# Reading a minibinder interface on a MerR-type domain

How can a small protein grip a surface where acidic, basic and aromatic side chains sit next to one another? Covering a charged group displaces the water around it, and a binder has to repay that cost. This is the problem posed by the target, a bacterial HTH merR-type domain-containing protein.

Target sequence: MNSKAAALSIGKLSKKTGCHIETIRYYEKISLLPSPTRTEGGHRLYSKTLQQRLIFICKARGLGFTLEEVRNLLCLTDSSYSCDEVKQVVLGHLDVVKNKISELVRMQNSLESMAGQCTGGSLPQCAAIDSLFDGAES

Starting minibinder, 65 residues: GEELSEEDEAILDMMIAVIIEAMENGRQFYDFDEGMAWVAQNYPQYRAYYRRFRRRRREREAEAQ

A model of the two together, with the target as the first chain:
Amino acid sequence: MNSKAAALSIGKLSKKTGCHIETIRYYEKISLLPSPTRTEGGHRLYSKTLQQRLIFICKARGLGFTLEEVRNLLCLTDSSYSCDEVKQVVLGHLDVVKNKISELVRMQNSLESMAGQCTGGSLPQCAAIDSLFDGAES
Amino acid sequence: GEELSEEDEAILDMMIAVIIEAMENGRQFYDFDEGMAWVAQNYPQYRAYYRRFRRRRREREAEAQ
Repeated sequence: MNSKAAALSIGKLSKKTGCHIETIRYYEKISLLPSPTRTEGGHRLYSKTLQQRLIFICKARGLGFTLEEVRNLLCLTDSSYSCDEVKQVVLGHLDVVKNKISELVRMQNSLESMAGQCTGGSLPQCAAIDSLFDGAES
Repeated sequence: GEELSEEDEAILDMMIAVIIEAMENGRQFYDFDEGMAWVAQNYPQYRAYYRRFRRRRREREAEAQ
């Protein structure tokens, strides 16, 4: 028998996805994840569809999408979407990421320059770096 | 896995409601964890839960290793 996913408890879902129970509950409360069914004992059961939806949410969050952007993506996938619609959202986010990389590269270059000055000798040039780490001039 | 006790679920629900209200009033959090930390910092009645929450996370991470 193909082991198509059985419904999972919240604890097993958390373990499977790496998403903490509290975060799963938060996503339910803000309606990002639909409410699961419940056992007769009242325990939440997460269908395969809900499991896949949570995995999508967690992956998108890991890529830096905001919760509102994730909601927009889910709305697109809940409708008769086109690949181009999703592509445009992804490309927009890629531009945000590219800008952040550029900022980090500028930061890296500045730090490498400062460190290069310090490794160039025992001169007071390290005093400028020491002042930066100590805050305002003493 | 482990499920939250009824008492812990109720406290969590209240903390989440505080986070949601704060966001409706214009506050932004990068993620849920930032929201939980903010609630504990600004609402001392939730600090005991927040410490348990942090402890449980450390234990789950250790088990995953």

Every structure and binding outcome described here is computed rather than measured. Each variant is made from, and compared with, the parent sequence, meaning the best design up to that point.

## Packing around target E22

Does L to V at binder position 12 help or hurt? Neither, by prediction. In helix 1, L12 lies against target E22 and R25, while the shorter valine reaches only E22. Elsewhere, binder Y49 gains a hydrogen bond to target E22 and binder R57 loses one to target T23, so gains and losses may cancel. The parent keeps leucine.

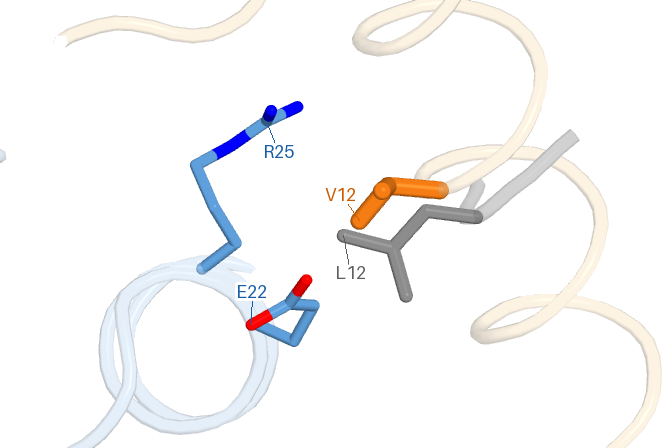
L to V at position 12, with the old side chain in gray, the new one in orange, and target E22 and R25 in blue. Dashes in these pictures mark polar contacts in a single prediction; some don't hold up in repeat predictions, and the text doesn't count them.

Does the variant with F to V at position 32 bind more tightly than the parent sequence? Yes, it is predicted to. From helix 2, both side chains contact target E22, T23 and Y26. Valine may let its neighbors settle closer, since binder M36 and Y49 now engage target E22 and binder F53 meets target H20. Although binder E9 loses its salt bridge to target R25, and binder R57 its hydrogen bond to target T23, V32 is carried forward.

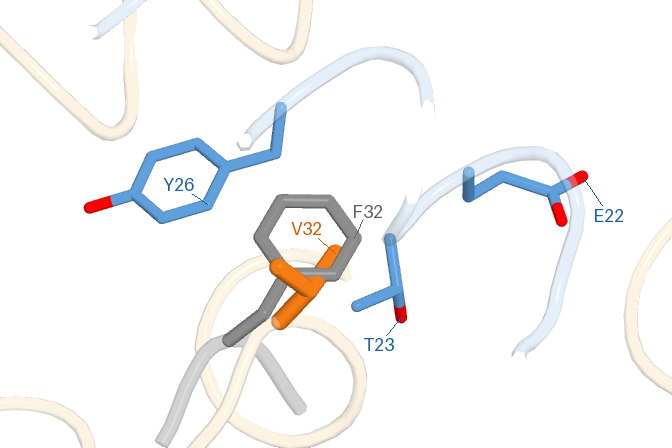
F to V at position 32, with target E22, T23 and Y26.

Is it true that L to Q at position 12 would impair recognition? True: predicted recognition is severely impaired. The binder can no longer be placed reliably, so glutamine's contacts are unknown. Since valine is tolerated, this spot against target E22 and R25 probably needs a nonpolar side chain.

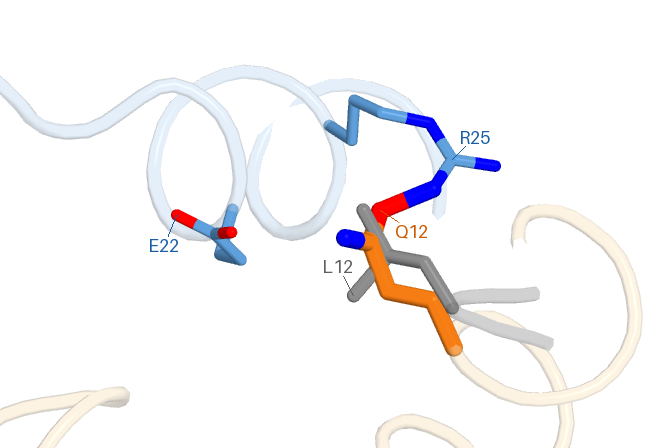
L to Q at position 12, with target E22 and R25.

## The amino-terminal loop and the helical face

How do E to D at position 3 and R to K at position 56 together change binding? They erode it in the model. Loop residue 3 trades contact with target H43 for a hydrogen bond to the backbone of target G11. In helix 3, lysine keeps the positive charge but not arginine's salt bridge to target E22. That loss is a plausible cause, though neither substitution is tested alone.

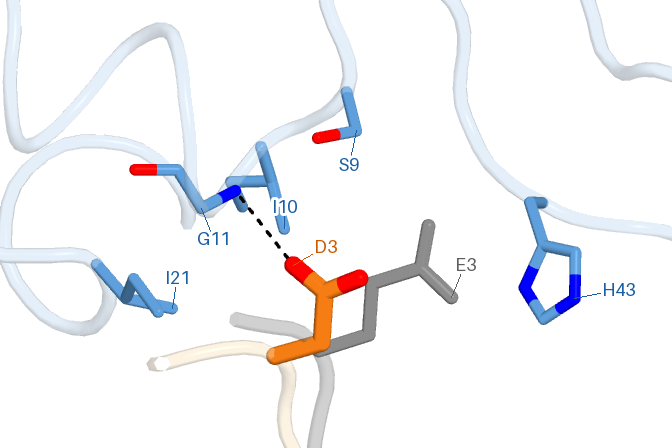
E to D at position 3, with target residues including G11 and H43.

Would I to G at position 19, with R to Y at position 56, make a stronger or weaker binder? Much weaker, by prediction, with no dependable bound arrangement. In the parent, I19 only grazes target Y26, while binder R56 pairs with target E22. Glycine may destabilize helix 1 and tyrosine cannot form a salt bridge, so either could be responsible.

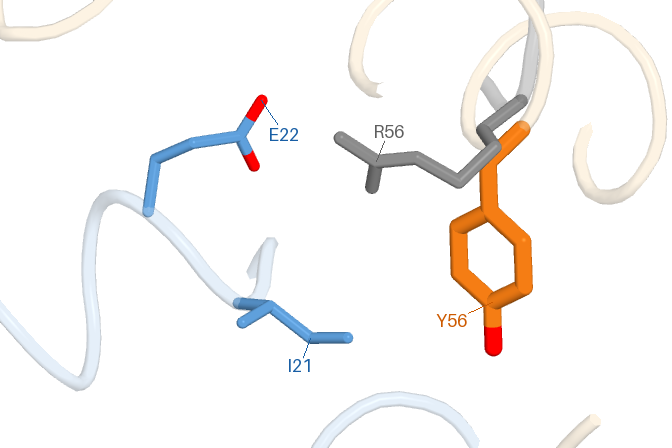
R to Y at position 56, with target I21 and E22.

## Around target S14 and H20

Does R to L at position 60 help or hurt? It hurts predicted binding. R60, late in helix 3, hydrogen-bonds to target S14. Leucine's side chain cannot do so and finds no lasting contact.

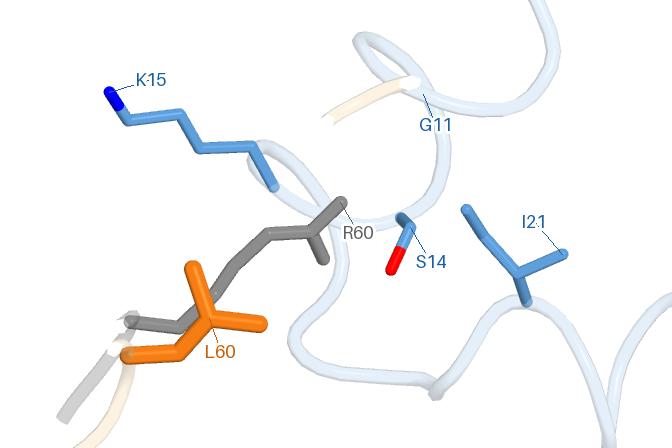
R to L at position 60, with target G11, S14, K15 and I21.

Does F to W at position 53 give tighter binding than the parent sequence? No, computed binding is weaker. In helix 3, F53 rests against target H20 and E22. Tryptophan adds a hydrogen bond to that glutamate but loses the histidine contact, suggesting that its larger ring fits poorly.

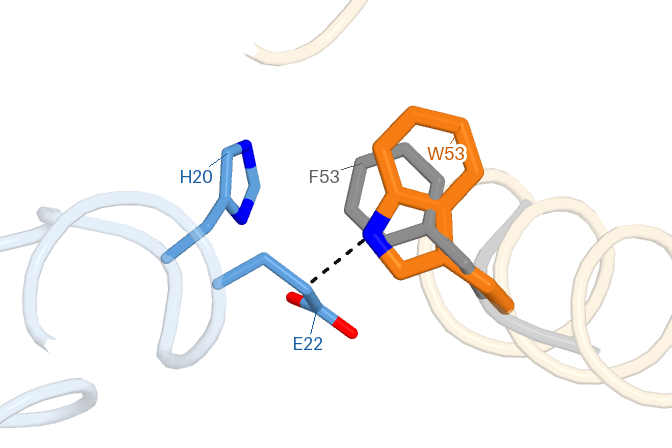
F to W at position 53, with target H20 and E22.

Is it true that R to E at position 60 would impair recognition? Not true: predicted recognition holds steady, and the parent keeps arginine. Glutamate gives up the hydrogen bond to target S14 and only brushes target H20. That bond therefore seems dispensable, and leucine's penalty may instead reflect a preference for polar side chains here.

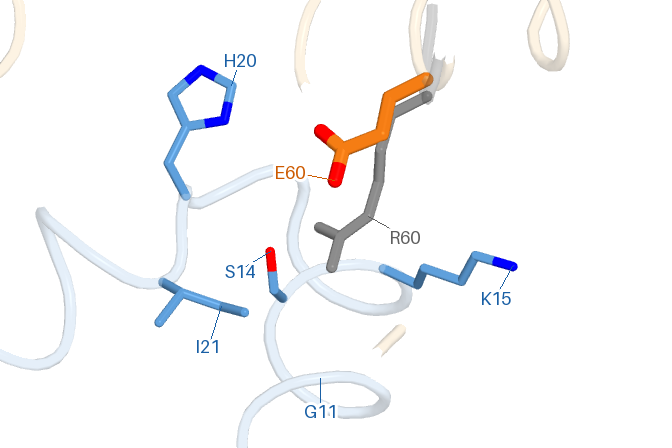
R to E at position 60, with target residues including S14 and H20.

How does F to M at position 53 change binding? It boosts modelled binding, and M53 joins the parent sequence. Methionine keeps the contact with target E22 and releases target H20. Binder R57 now hydrogen-bonds to that histidine and forms a salt bridge with the glutamate. A slim, flexible side chain plausibly leaves room that either aromatic ring denies.

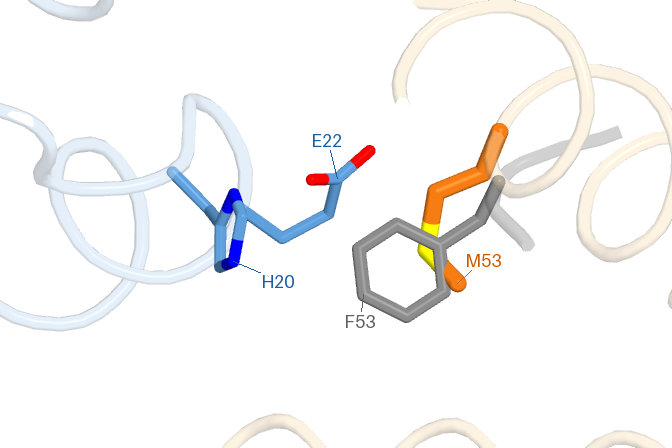
F to M at position 53, with target H20 and E22.

Would D to H at position 33 make a stronger or weaker binder? Weaker, the prediction says. In helix 2, D33 just skims target H20 and T23, and histidine makes no consistent contact. Binder Y49 also stops packing against target E22, but these small changes do not clearly explain the result.

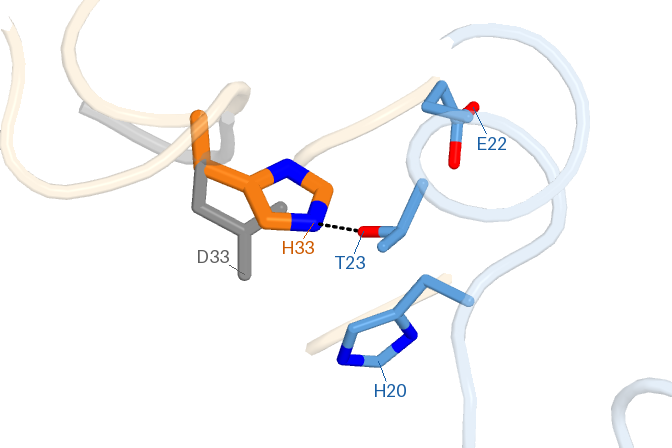
D to H at position 33, with target H20, E22 and T23.

## The amino-terminal region and target R25, H43 and R44

Do E to Y at position 3 and E to D at position 9 help or hurt? Together they help predicted binding, and both are carried forward. Y3 retains the contact with target H43 and adds target S9. In helix 1, E9 pairs only with target R44, whereas D9 bridges target R25 and R44. The shorter acid may sit better between the arginines, although this variant alone cannot assign credit.

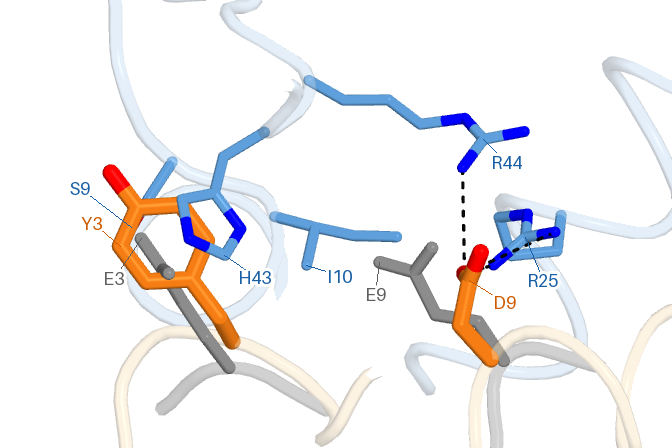
E to Y at position 3 and E to D at position 9, with target S9, I10, R25, H43 and R44.

Does the variant with D to Y at position 9 and M to I at position 23 bind more tightly? No, it is predicted to bind far more weakly, and no trustworthy complex emerges. Tyrosine removes the charge that pairs with target R25 and R44. Branched isoleucine may also disturb the place where M23, in helix 1, meets target Y26. The two effects cannot be separated.

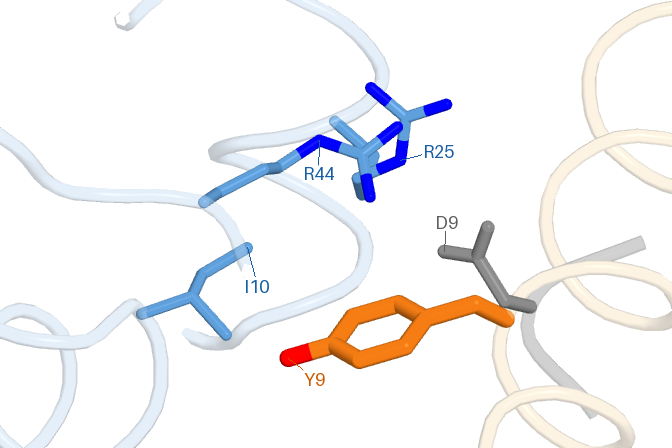
D to Y at position 9, with target I10, R25 and R44.

Is it true that G to Q at position 1 would impair recognition? Not true: computed recognition stays level, and glycine remains. The binder's first residue goes from a faint touch on target G11 to no stable contact. Binder R57 loses its hydrogen bond to target H20 at no apparent cost.

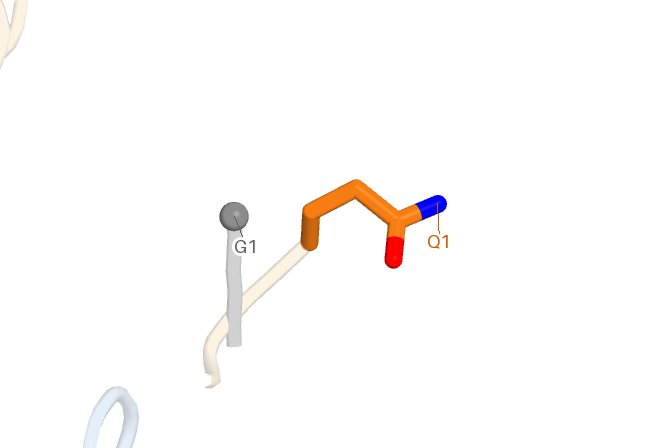
G to Q at position 1, with no target residue close enough to be drawn.

How does Y to E at position 3 change binding? It leaves predicted binding about as it is, and tyrosine stays. Glutamate still lies against target H43 but loses target S9. Because this undoes half of the earlier double substitution with little effect, D9 probably supplies most of that gain.

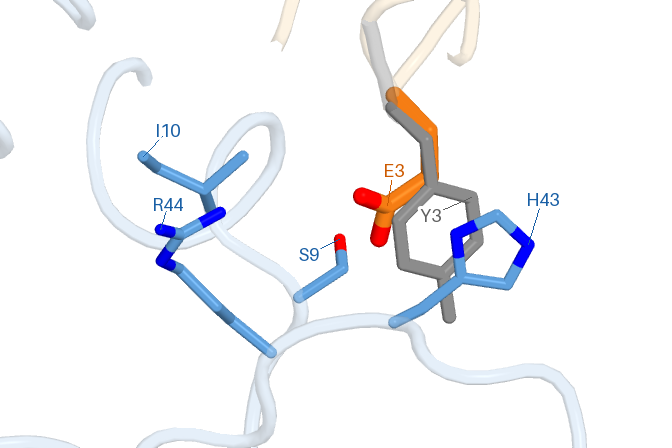
Y to E at position 3, with target S9, I10, H43 and R44.

Would D to A at position 9, with R to S at position 56, make a stronger or weaker binder? Far weaker, in the model. Neither small, neutral replacement holds on to the target, so their predecessors' salt bridges to target R25, R44 and E22 vanish. Binder Y49 also loses packing against target E22, and binder R60 its bond to target S14. The charge pairs appear important, though their separate shares are unknown.

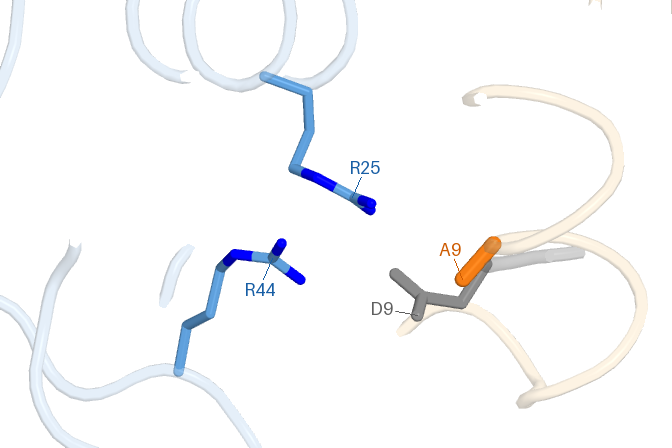
D to A at position 9, with target R25 and R44.

## The center and rim of the interface

Does M to F at position 53 help or hurt? It hurts predicted binding badly. Phenylalanine still touches target E22, but binder M36 and Y49 lose their packing there, and binder R56 loses its salt bridge. The ring seems to crowd out its neighbors. The penalty exceeds the earlier gain from methionine, perhaps because the parent now differs at positions 3 and 9.

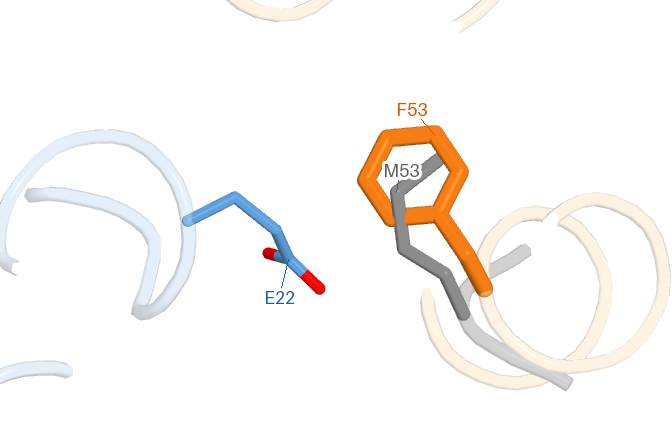
M to F at position 53, with target E22.

Does V to G at position 32 give tighter binding than the parent sequence? No, weaker binding is expected. Valine nestles against target E22, T23 and Y26, whereas glycine scarcely reaches the last two, and binder I20 loses contact with target Y26. Glycine probably leaves a gap and may loosen helix 2.

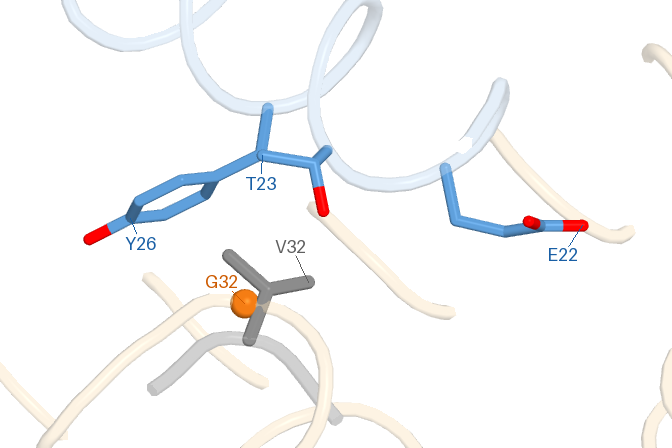
V to G at position 32, with target E22, T23 and Y26.

Is it true that Y to F at position 3 would impair recognition? Not true: modelled recognition is essentially unchanged, and the parent keeps tyrosine. Both rings lie against target S9 and H43, so the hydroxyl seems to add little.

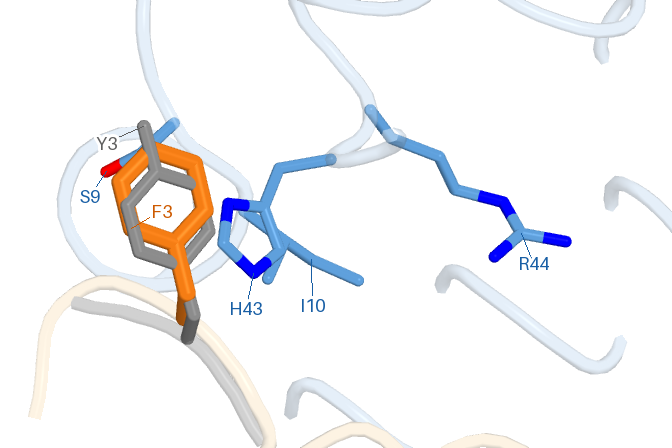
Y to F at position 3, with target S9, I10, H43 and R44.

## The whole interface

The best design overall carries E to Y at position 3, E to D at position 9, F to V at position 32 and F to M at position 53. It is predicted to bind far better than the starting design, and its interface is modelled with confidence.

Final sequence: GEYLSEEDDAILDMMIAVIIEAMENGRQFYDVDEGMAWVAQNYPQYRAYYRRMRRRRREREAEAQ

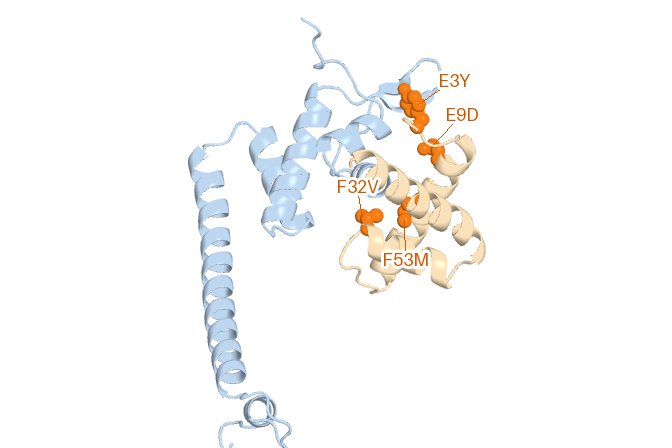
The final complex, with the target in pale blue, the binder in pale orange, and side chains that differ from the start as orange spheres.

The predictions favor a binder that answers both kinds of charge on this target. Aspartate at position 9 pairs with target R25 and R44, while arginines at positions 56 and 57 pair with target E22. Around these, they favor nonpolar side chains of moderate size: leucine or valine at 12, valine at 32 and methionine at 53. Binder I16, I20 and M23 cover target Y26 in the model, though none is varied alone. The rim is more permissive, accepting glutamine at 1, glutamate, tyrosine or phenylalanine at 3, and either arginine or glutamate at 60.

The predictions argue against phenylalanine or glycine at 32, large aromatic rings at 53, glutamine at 12, histidine at 33 and leucine at 60. They also disfavor giving up the acid at 9 or the arginine at 56, although that evidence comes only from paired substitutions.